Designing a nanobody against the KH-like domain of Der

The target is the KH-like domain of Der, a bacterial GTPase involved in ribosome assembly, here from Heliobacterium modesticaldum. The site takes in one face of a β-sheet, an adjoining helix and the segments at both ends of the chain.

Target sequence: RRISTSVLNELLADIQRVTPAPTDRGRRLKILFVTQTAVKPPTFVFFVNDEDLFHFSYRRHVENRFRETFGFEGVPMRFFIRERE

Starting nanobody: QVKLEESGGGLVQAGGSLRLSCAASERTSSNFIMAWFRQAPGAEREFVAVIDWSDGSTYYADSVKGRFTISRDNAKVTVYLQMNNLKREDTAVYFCAVFEPAGLFTPAEFYDYWGQGTQVTVSS

Numbering is sequential along each chain and follows no antibody scheme. Every structure and binding outcome here is a computational estimate, and none has been measured. Each candidate mutates the best design so far, initially the starting nanobody, and is compared with it.

Candidate 1. With D52V and E109K, the binder's predicted hold on the target is far looser. In CDR2, Asp52 packs and hydrogen-bonds with target Thr5, while Glu109 in CDR3 only grazes target Arg82. Valine cannot make that bond, and lysine may repel the arginine, but no reliable pose emerges and the two effects cannot be separated. Both mutations are dropped.

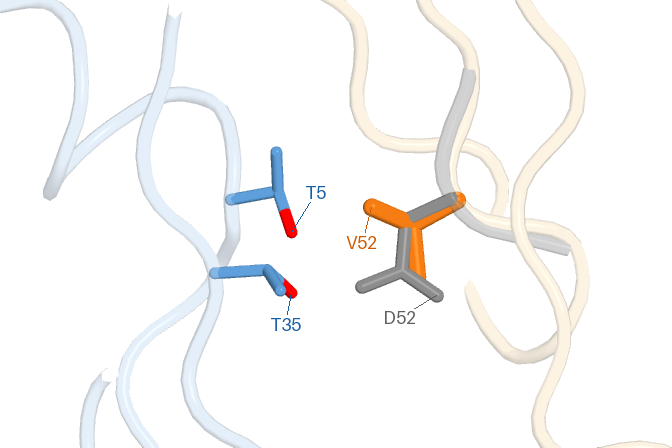
D52V overlaid on the earlier pose near target Thr5 and Thr35, with the old side chain gray, the new one orange and target residues blue. These views use one predicted model apiece and draw its polar contacts as dashes; some don't hold up in repeat predictions, and the text doesn't count them.

Candidate 2. Next to the best design so far, the D52N variant is predicted to bind worse. Asparagine keeps the size of aspartate but loses the charge, and no trustworthy pose results. The carboxylate itself probably matters beside target Thr5, so Asp52 stays.

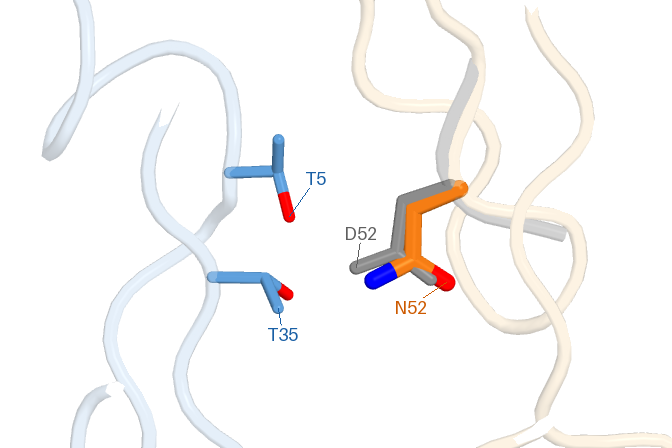
D52N overlaid on the earlier pose, with target Thr5 and Thr35.

Candidate 3. With S57L, the binder is expected to bind much more loosely. Ser57 in CDR2 rests against target Ser6 and hydrogen-bonds to the backbone of target Thr5 and Ser6. Leucine adds bulk and removes the hydroxyl, either of which could spoil so close a fit. Its placement is uncertain, and serine stays.

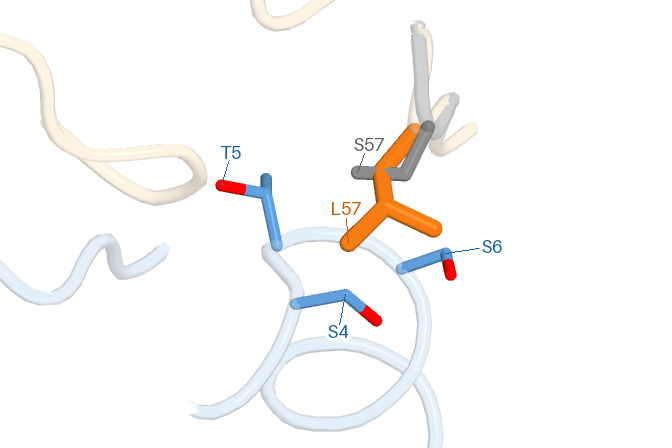
S57L overlaid on the earlier pose, with target Ser4, Thr5 and Ser6.

Candidate 4. Were the binder to take on A108P, the predicted result would be a loss of binding. Ala108 in CDR3 lies against target Phe80, and its backbone hydrogen-bonds to target Arg82. Proline may constrain the loop unfavorably, though there is no dependable pose to check. Alanine stays.

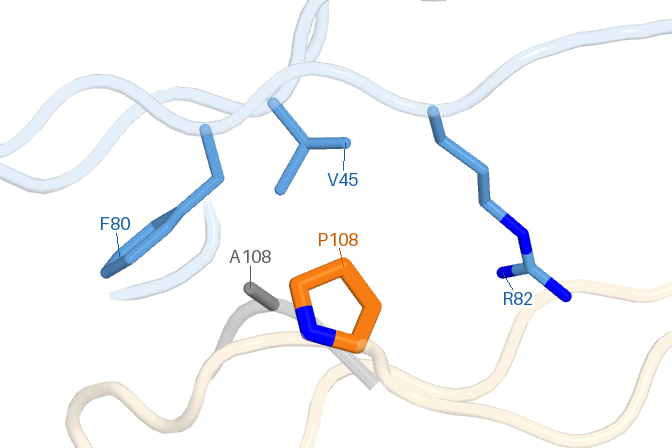
A108P beside target Val45, Phe80 and Arg82.

Candidate 5. Judged against the best design so far, the modelled hold with S30D and A108G is neither firmer nor looser. CDR1 position 30 makes no lasting contact as either residue. Gly108 only brushes target Val45, Phe80 and Arg82. Neighboring Pro107 leaves target Thr43 and its bond to Thr37 for target Arg78 and Phe80, which may compensate. Neither mutation is kept.

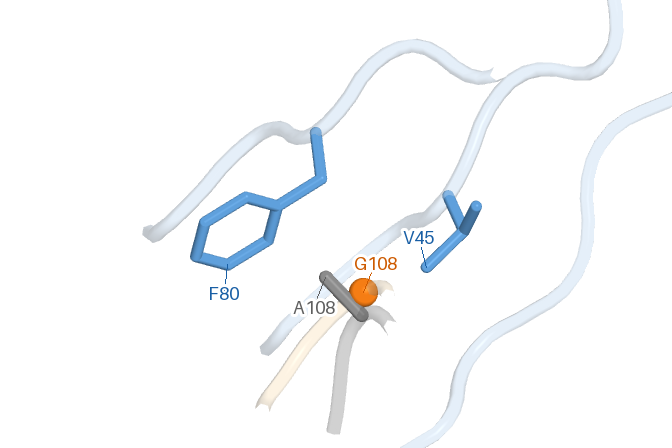
A108G beside target Val45 and Phe80.

Candidate 6. Next to the best design so far, the variant with S54R and D112Y is predicted to bind better. Ser54 in CDR2 has no stable contact, whereas arginine hydrogen-bonds to target Thr35 and the backbone of target Gln36, despite the like charge of target Arg2 nearby. In CDR3, Tyr112 gives up the aspartate's salt bridges to target Arg82 and Arg84. Instead it packs on target Phe47 and Arg84 and hydrogen-bonds to the backbone of target Glu83. Either mutation could contribute, and both are carried forward.

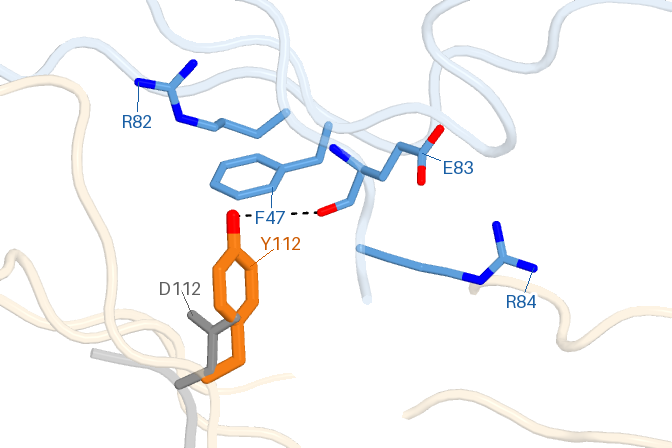
D112Y among target Phe47, Arg82, Glu83 and Arg84.

Candidate 7. With Y59H, the binder is expected to bind more tightly. Tyr59 in CDR2 now lies against Asn9 and Ala13 of the target helix, while histidine touches only Asn9. A smaller polar ring may sit more easily there, but the contacts alone do not explain the gain. His59 is kept.

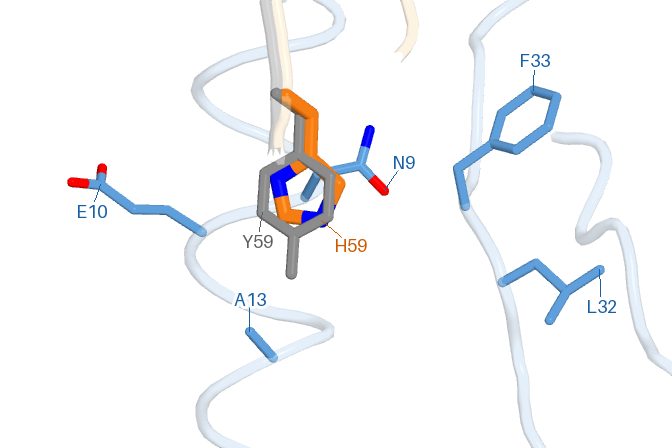
Y59H with target Asn9, Glu10, Ala13, Leu32 and Phe33.

Candidate 8. Were the binder to take on P107A, the predicted result would be a large loss of binding. Pro107 packs on target Thr43, and its backbone hydrogen-bonds to target Thr37. Alanine touches target Thr43 and Phe80 but loses that bond, and the salt bridge that binder Glu109 has by now formed with target Arg82 also goes. The proline ring probably holds CDR3 in shape, and it stays.

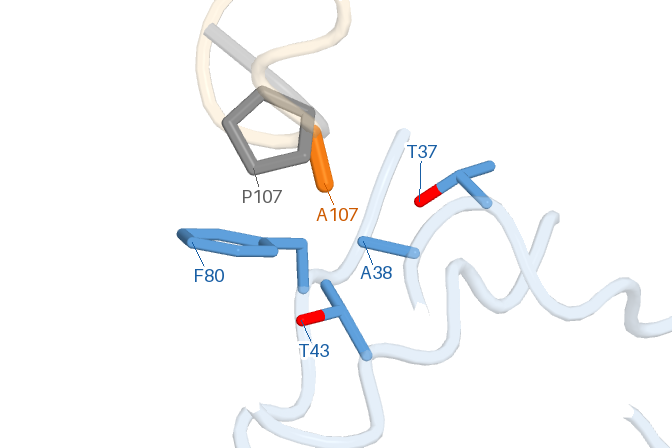
P107A with target Thr37, Ala38, Thr43 and Phe80.

Candidate 9. Judged against the best design so far, the D52L variant's computed hold is far looser. Leucine resembles aspartate in outline but cannot hydrogen-bond to target Thr5, and it yields no credible pose. Together with the asparagine result, this suggests that shape alone is insufficient. Asp52 stays.

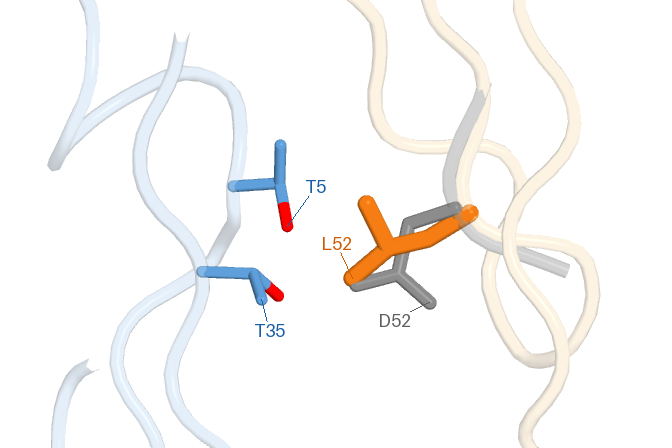
D52L overlaid on the earlier pose, with target Thr5 and Thr35.

Candidate 10. Next to the best design so far, the I33L variant is predicted to bind better. Ile33 in CDR1 packs on target Phe33 and Thr35. Leucine keeps only the Thr35 contact, while binder Pro107 gains one with target Ala38. Moving the branch away from the backbone may let the binder settle better onto the sheet. Leu33 is kept.

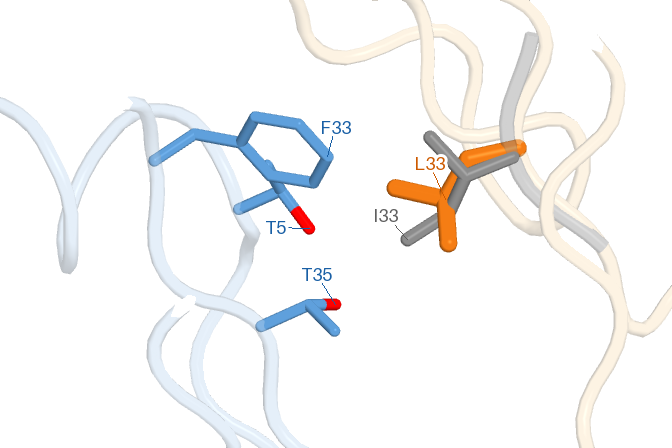
I33L beside target Thr5, Phe33 and Thr35.

Candidate 11. With D55M, the binder is expected to bind much more loosely. Asp55 in CDR2 only skims target Ser4, and methionine gives no reliable pose, so direct contacts explain little. The negative charge may help offset binder Arg54 and target Arg2. Aspartate stays.

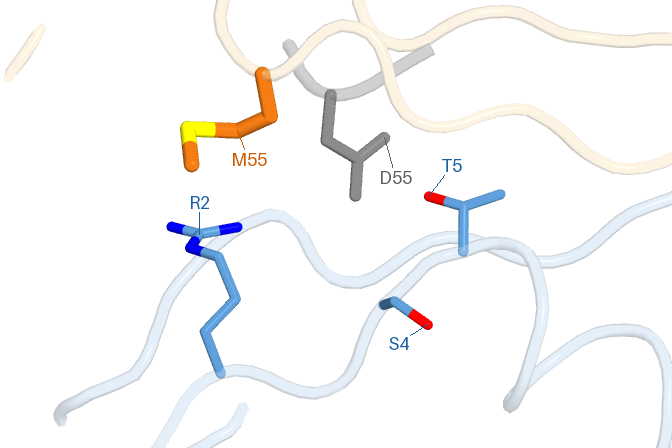
D55M near target Arg2, Ser4 and Thr5.

Candidate 12. Were the binder to take on R54W and Y112Q, the predicted result would be a large loss of binding. Tryptophan is unlikely to reproduce the bonds from Arg54 to target Thr35 and Gln36, and glutamine lacks the ring that lies on target Phe47, Arg84 and Glu85. The variant cannot be placed with confidence, and neither mutation can be singled out. Both are dropped.

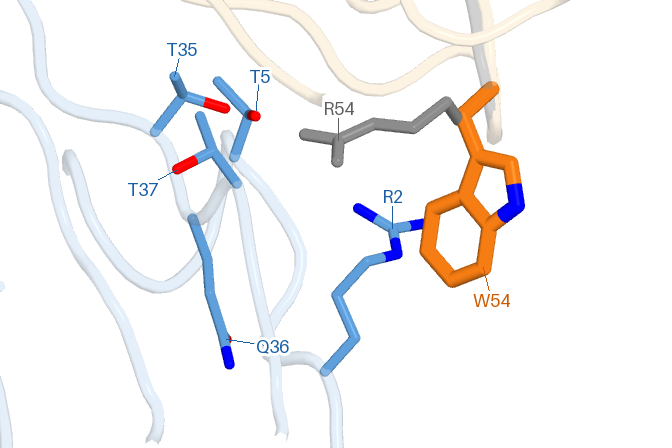
R54W overlaid on the earlier pose, with target Arg2, Thr5, Thr35, Gln36 and Thr37.

Candidate 13. Judged against the best design so far, the S57T variant's predicted hold is far looser. Threonine retains a hydroxyl, yet no convincing pose is found. Its extra methyl group may crowd the backbone of target Thr5 and Ser6 or turn the hydroxyl away. Serine stays.

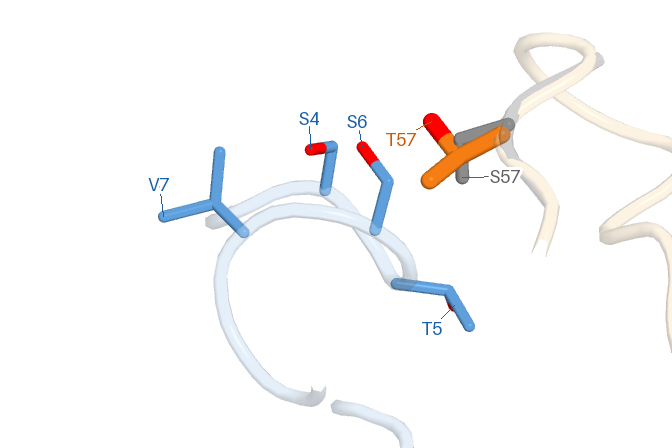
S57T overlaid on the earlier pose, with target Ser4, Thr5, Ser6 and Val7.

Candidate 14. Next to the best design so far, the S57A variant is predicted to bind far worse. Alanine loses the hydrogen bonds to target Thr5 and Ser6 and scarcely reaches either residue. Binder Tyr112 also loses its bond to target Glu83. Since alanine adds no bulk, the missing hydroxyl is the likely cause, and serine stays.

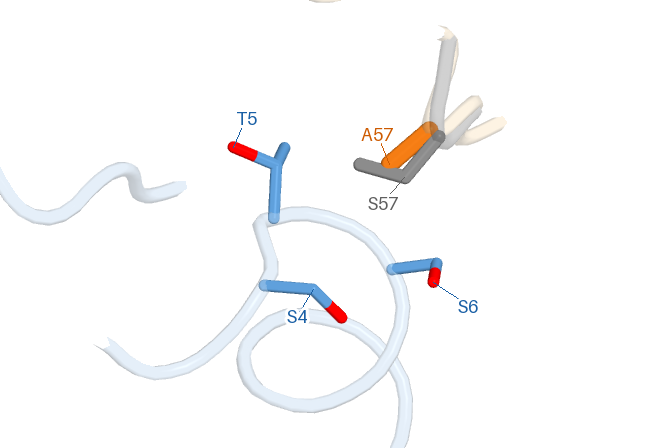
S57A beside target Ser4, Thr5 and Ser6.

Candidate 15. With Y112D, the binder is expected to bind much more loosely. This reversion restores the salt bridges to target Arg82 and Arg84, but gives up the tyrosine's packing and its bond to target Glu83. Binder Pro107 also stops packing on target Thr37 and Ala38. Changed alone, position 112 favors tyrosine, perhaps because exposed salt bridges compete with water while a ring buries surface. Tyr112 stays.

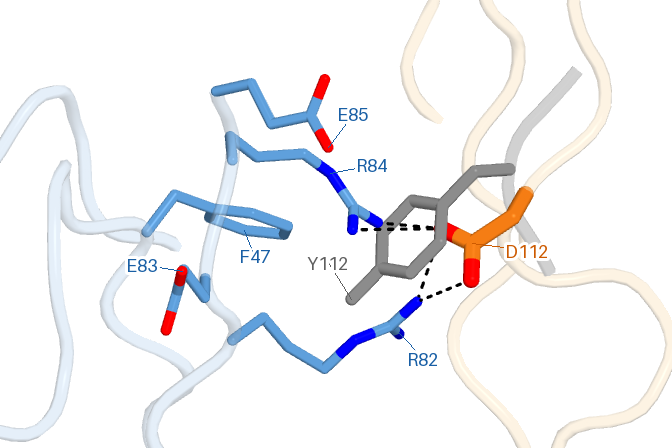
Y112D among target Phe47, Arg82, Glu83, Arg84 and Glu85.

Candidate 16. Were the binder to take on H59Y and A108P, the predicted result would be a large loss of binding. Tyr59 keeps target Asn9 but loses the contact His59 now makes with target Phe33. Pro108 retains the Phe80 and Arg82 contacts and adds target Thr43, yet its neighbor Pro107 comes away from target Thr37 and Ala38. Each residue has already fared worse in a single comparison, so both may contribute. Neither is kept.

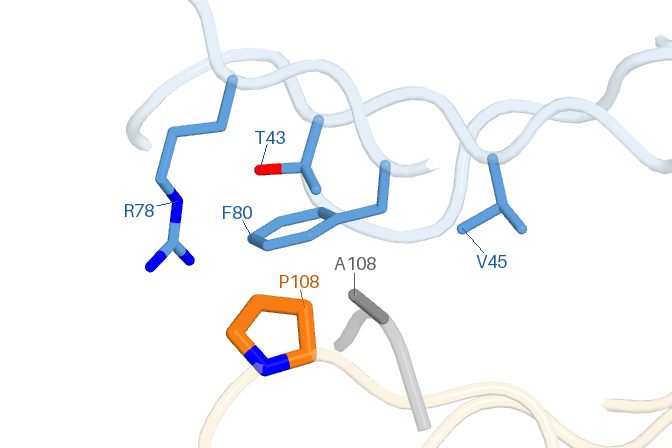
A108P with target Thr43, Val45, Arg78 and Phe80.

Candidate 17. Judged against the best design so far, the S57N variant's modelled hold is far looser. Asparagine hydrogen-bonds to target Ser6, but the serine's bonds to the target backbone disappear. Framework contacts rearrange, and binder Pro107 loses its bond to target Thr37, suggesting that the longer side chain shifts the whole binder. Serine stays.

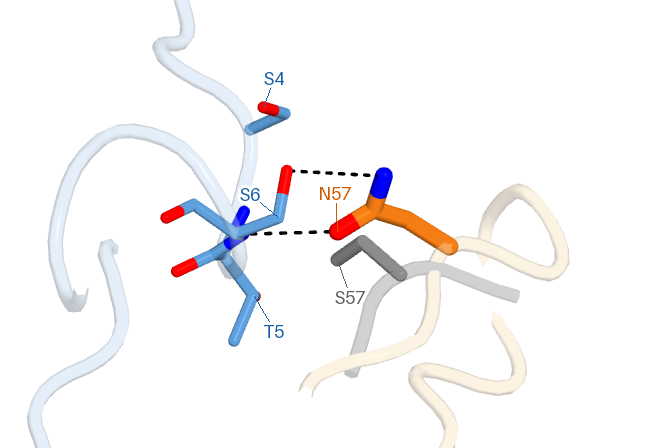
S57N beside target Ser4, Thr5 and Ser6.

Candidate 18. Next to the best design so far, the F99Y variant is predicted to bind better. Phe99 in CDR3 packs on target Phe33, Phe47 and Arg84. Tyrosine keeps both aromatic contacts and hydrogen-bonds to the backbone of Arg84, while binder Trp114 gains contact with target Glu85. The hydroxyl seems to find a partner at the edge of the hydrophobic patch. Tyr99 is kept.

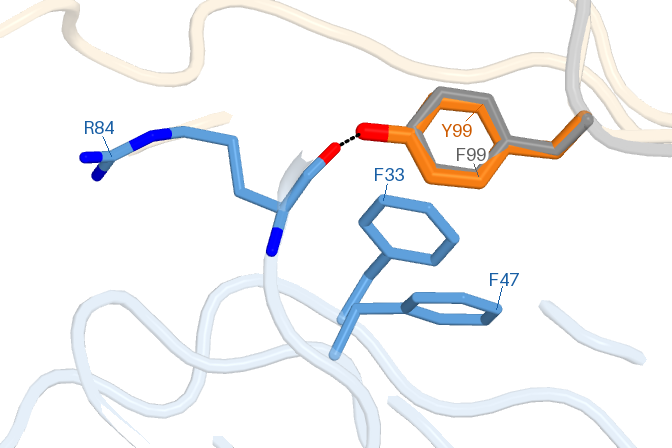
F99Y with target Phe33, Phe47 and Arg84.

Candidate 19. With L33H, the binder is expected to bind more loosely. Histidine still packs on target Thr35 and adds a hydrogen bond to it. Binder Phe37 gains contact with target Leu32, while Trp114 loses target Glu85. The new bond may not repay the cost of burying a polar ring, and Leu33 stays.

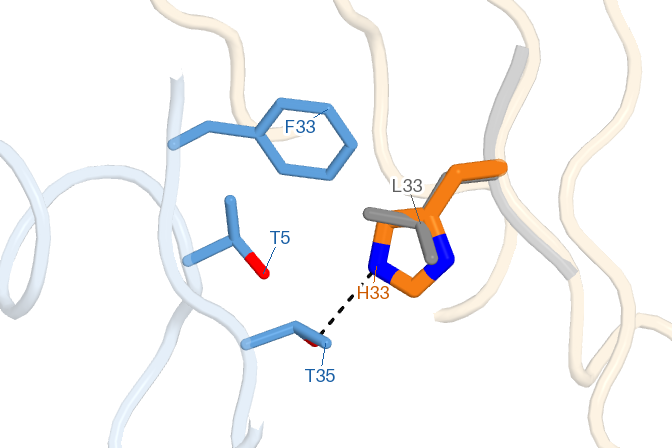
L33H beside target Thr5, Phe33 and Thr35.

The best design overall is candidate 18, which carries I33L, S54R, Y59H, F99Y and D112Y. It is predicted to bind far better than the starting nanobody, and its interface is modelled with confidence.

Final nanobody: QVKLEESGGGLVQAGGSLRLSCAASERTSSNFLMAWFRQAPGAEREFVAVIDWRDGSTHYADSVKGRFTISRDNAKVTVYLQMNNLKREDTAVYFCAVYEPAGLFTPAEFYYYWGQGTQVTVSS

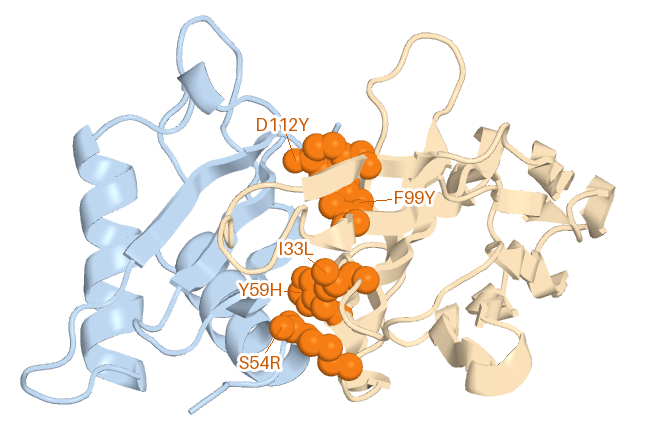
The final complex, with the target pale blue, the binder pale orange and the side chains that differ from the start as orange spheres.

At the start of the target helix, the predictions favor precise polar contacts: aspartate at binder position 52 for target Thr5, and serine at 57 for the backbone of Thr5 and Ser6. In the final model, Asp52 and Asp55 both form salt bridges with target Arg2. Histidine is preferred to tyrosine at 59, beside target Asn9. Arg54 reaches target Thr35 and Gln36, although its own contribution is never isolated.

On the sheet, the predictions favor leucine at 33 against target Thr35, and tyrosines at 99 and 112, which cover target Phe47 while hydrogen-bonding to the backbone of the target's tail. Binder Phe47, Val50 and Phe110 also pack on the sheet but are untested. Pro107 followed by a small residue suits the surface around target Thr37 and Phe80.

The predictions argue against removing the charge at 52 or 55, replacing Ser57 even with a close relative, and removing proline from 107 or adding it at 108. They also disfavor aspartate at 112 and histidine at 33, where a new salt bridge or hydrogen bond comes with weaker predicted binding.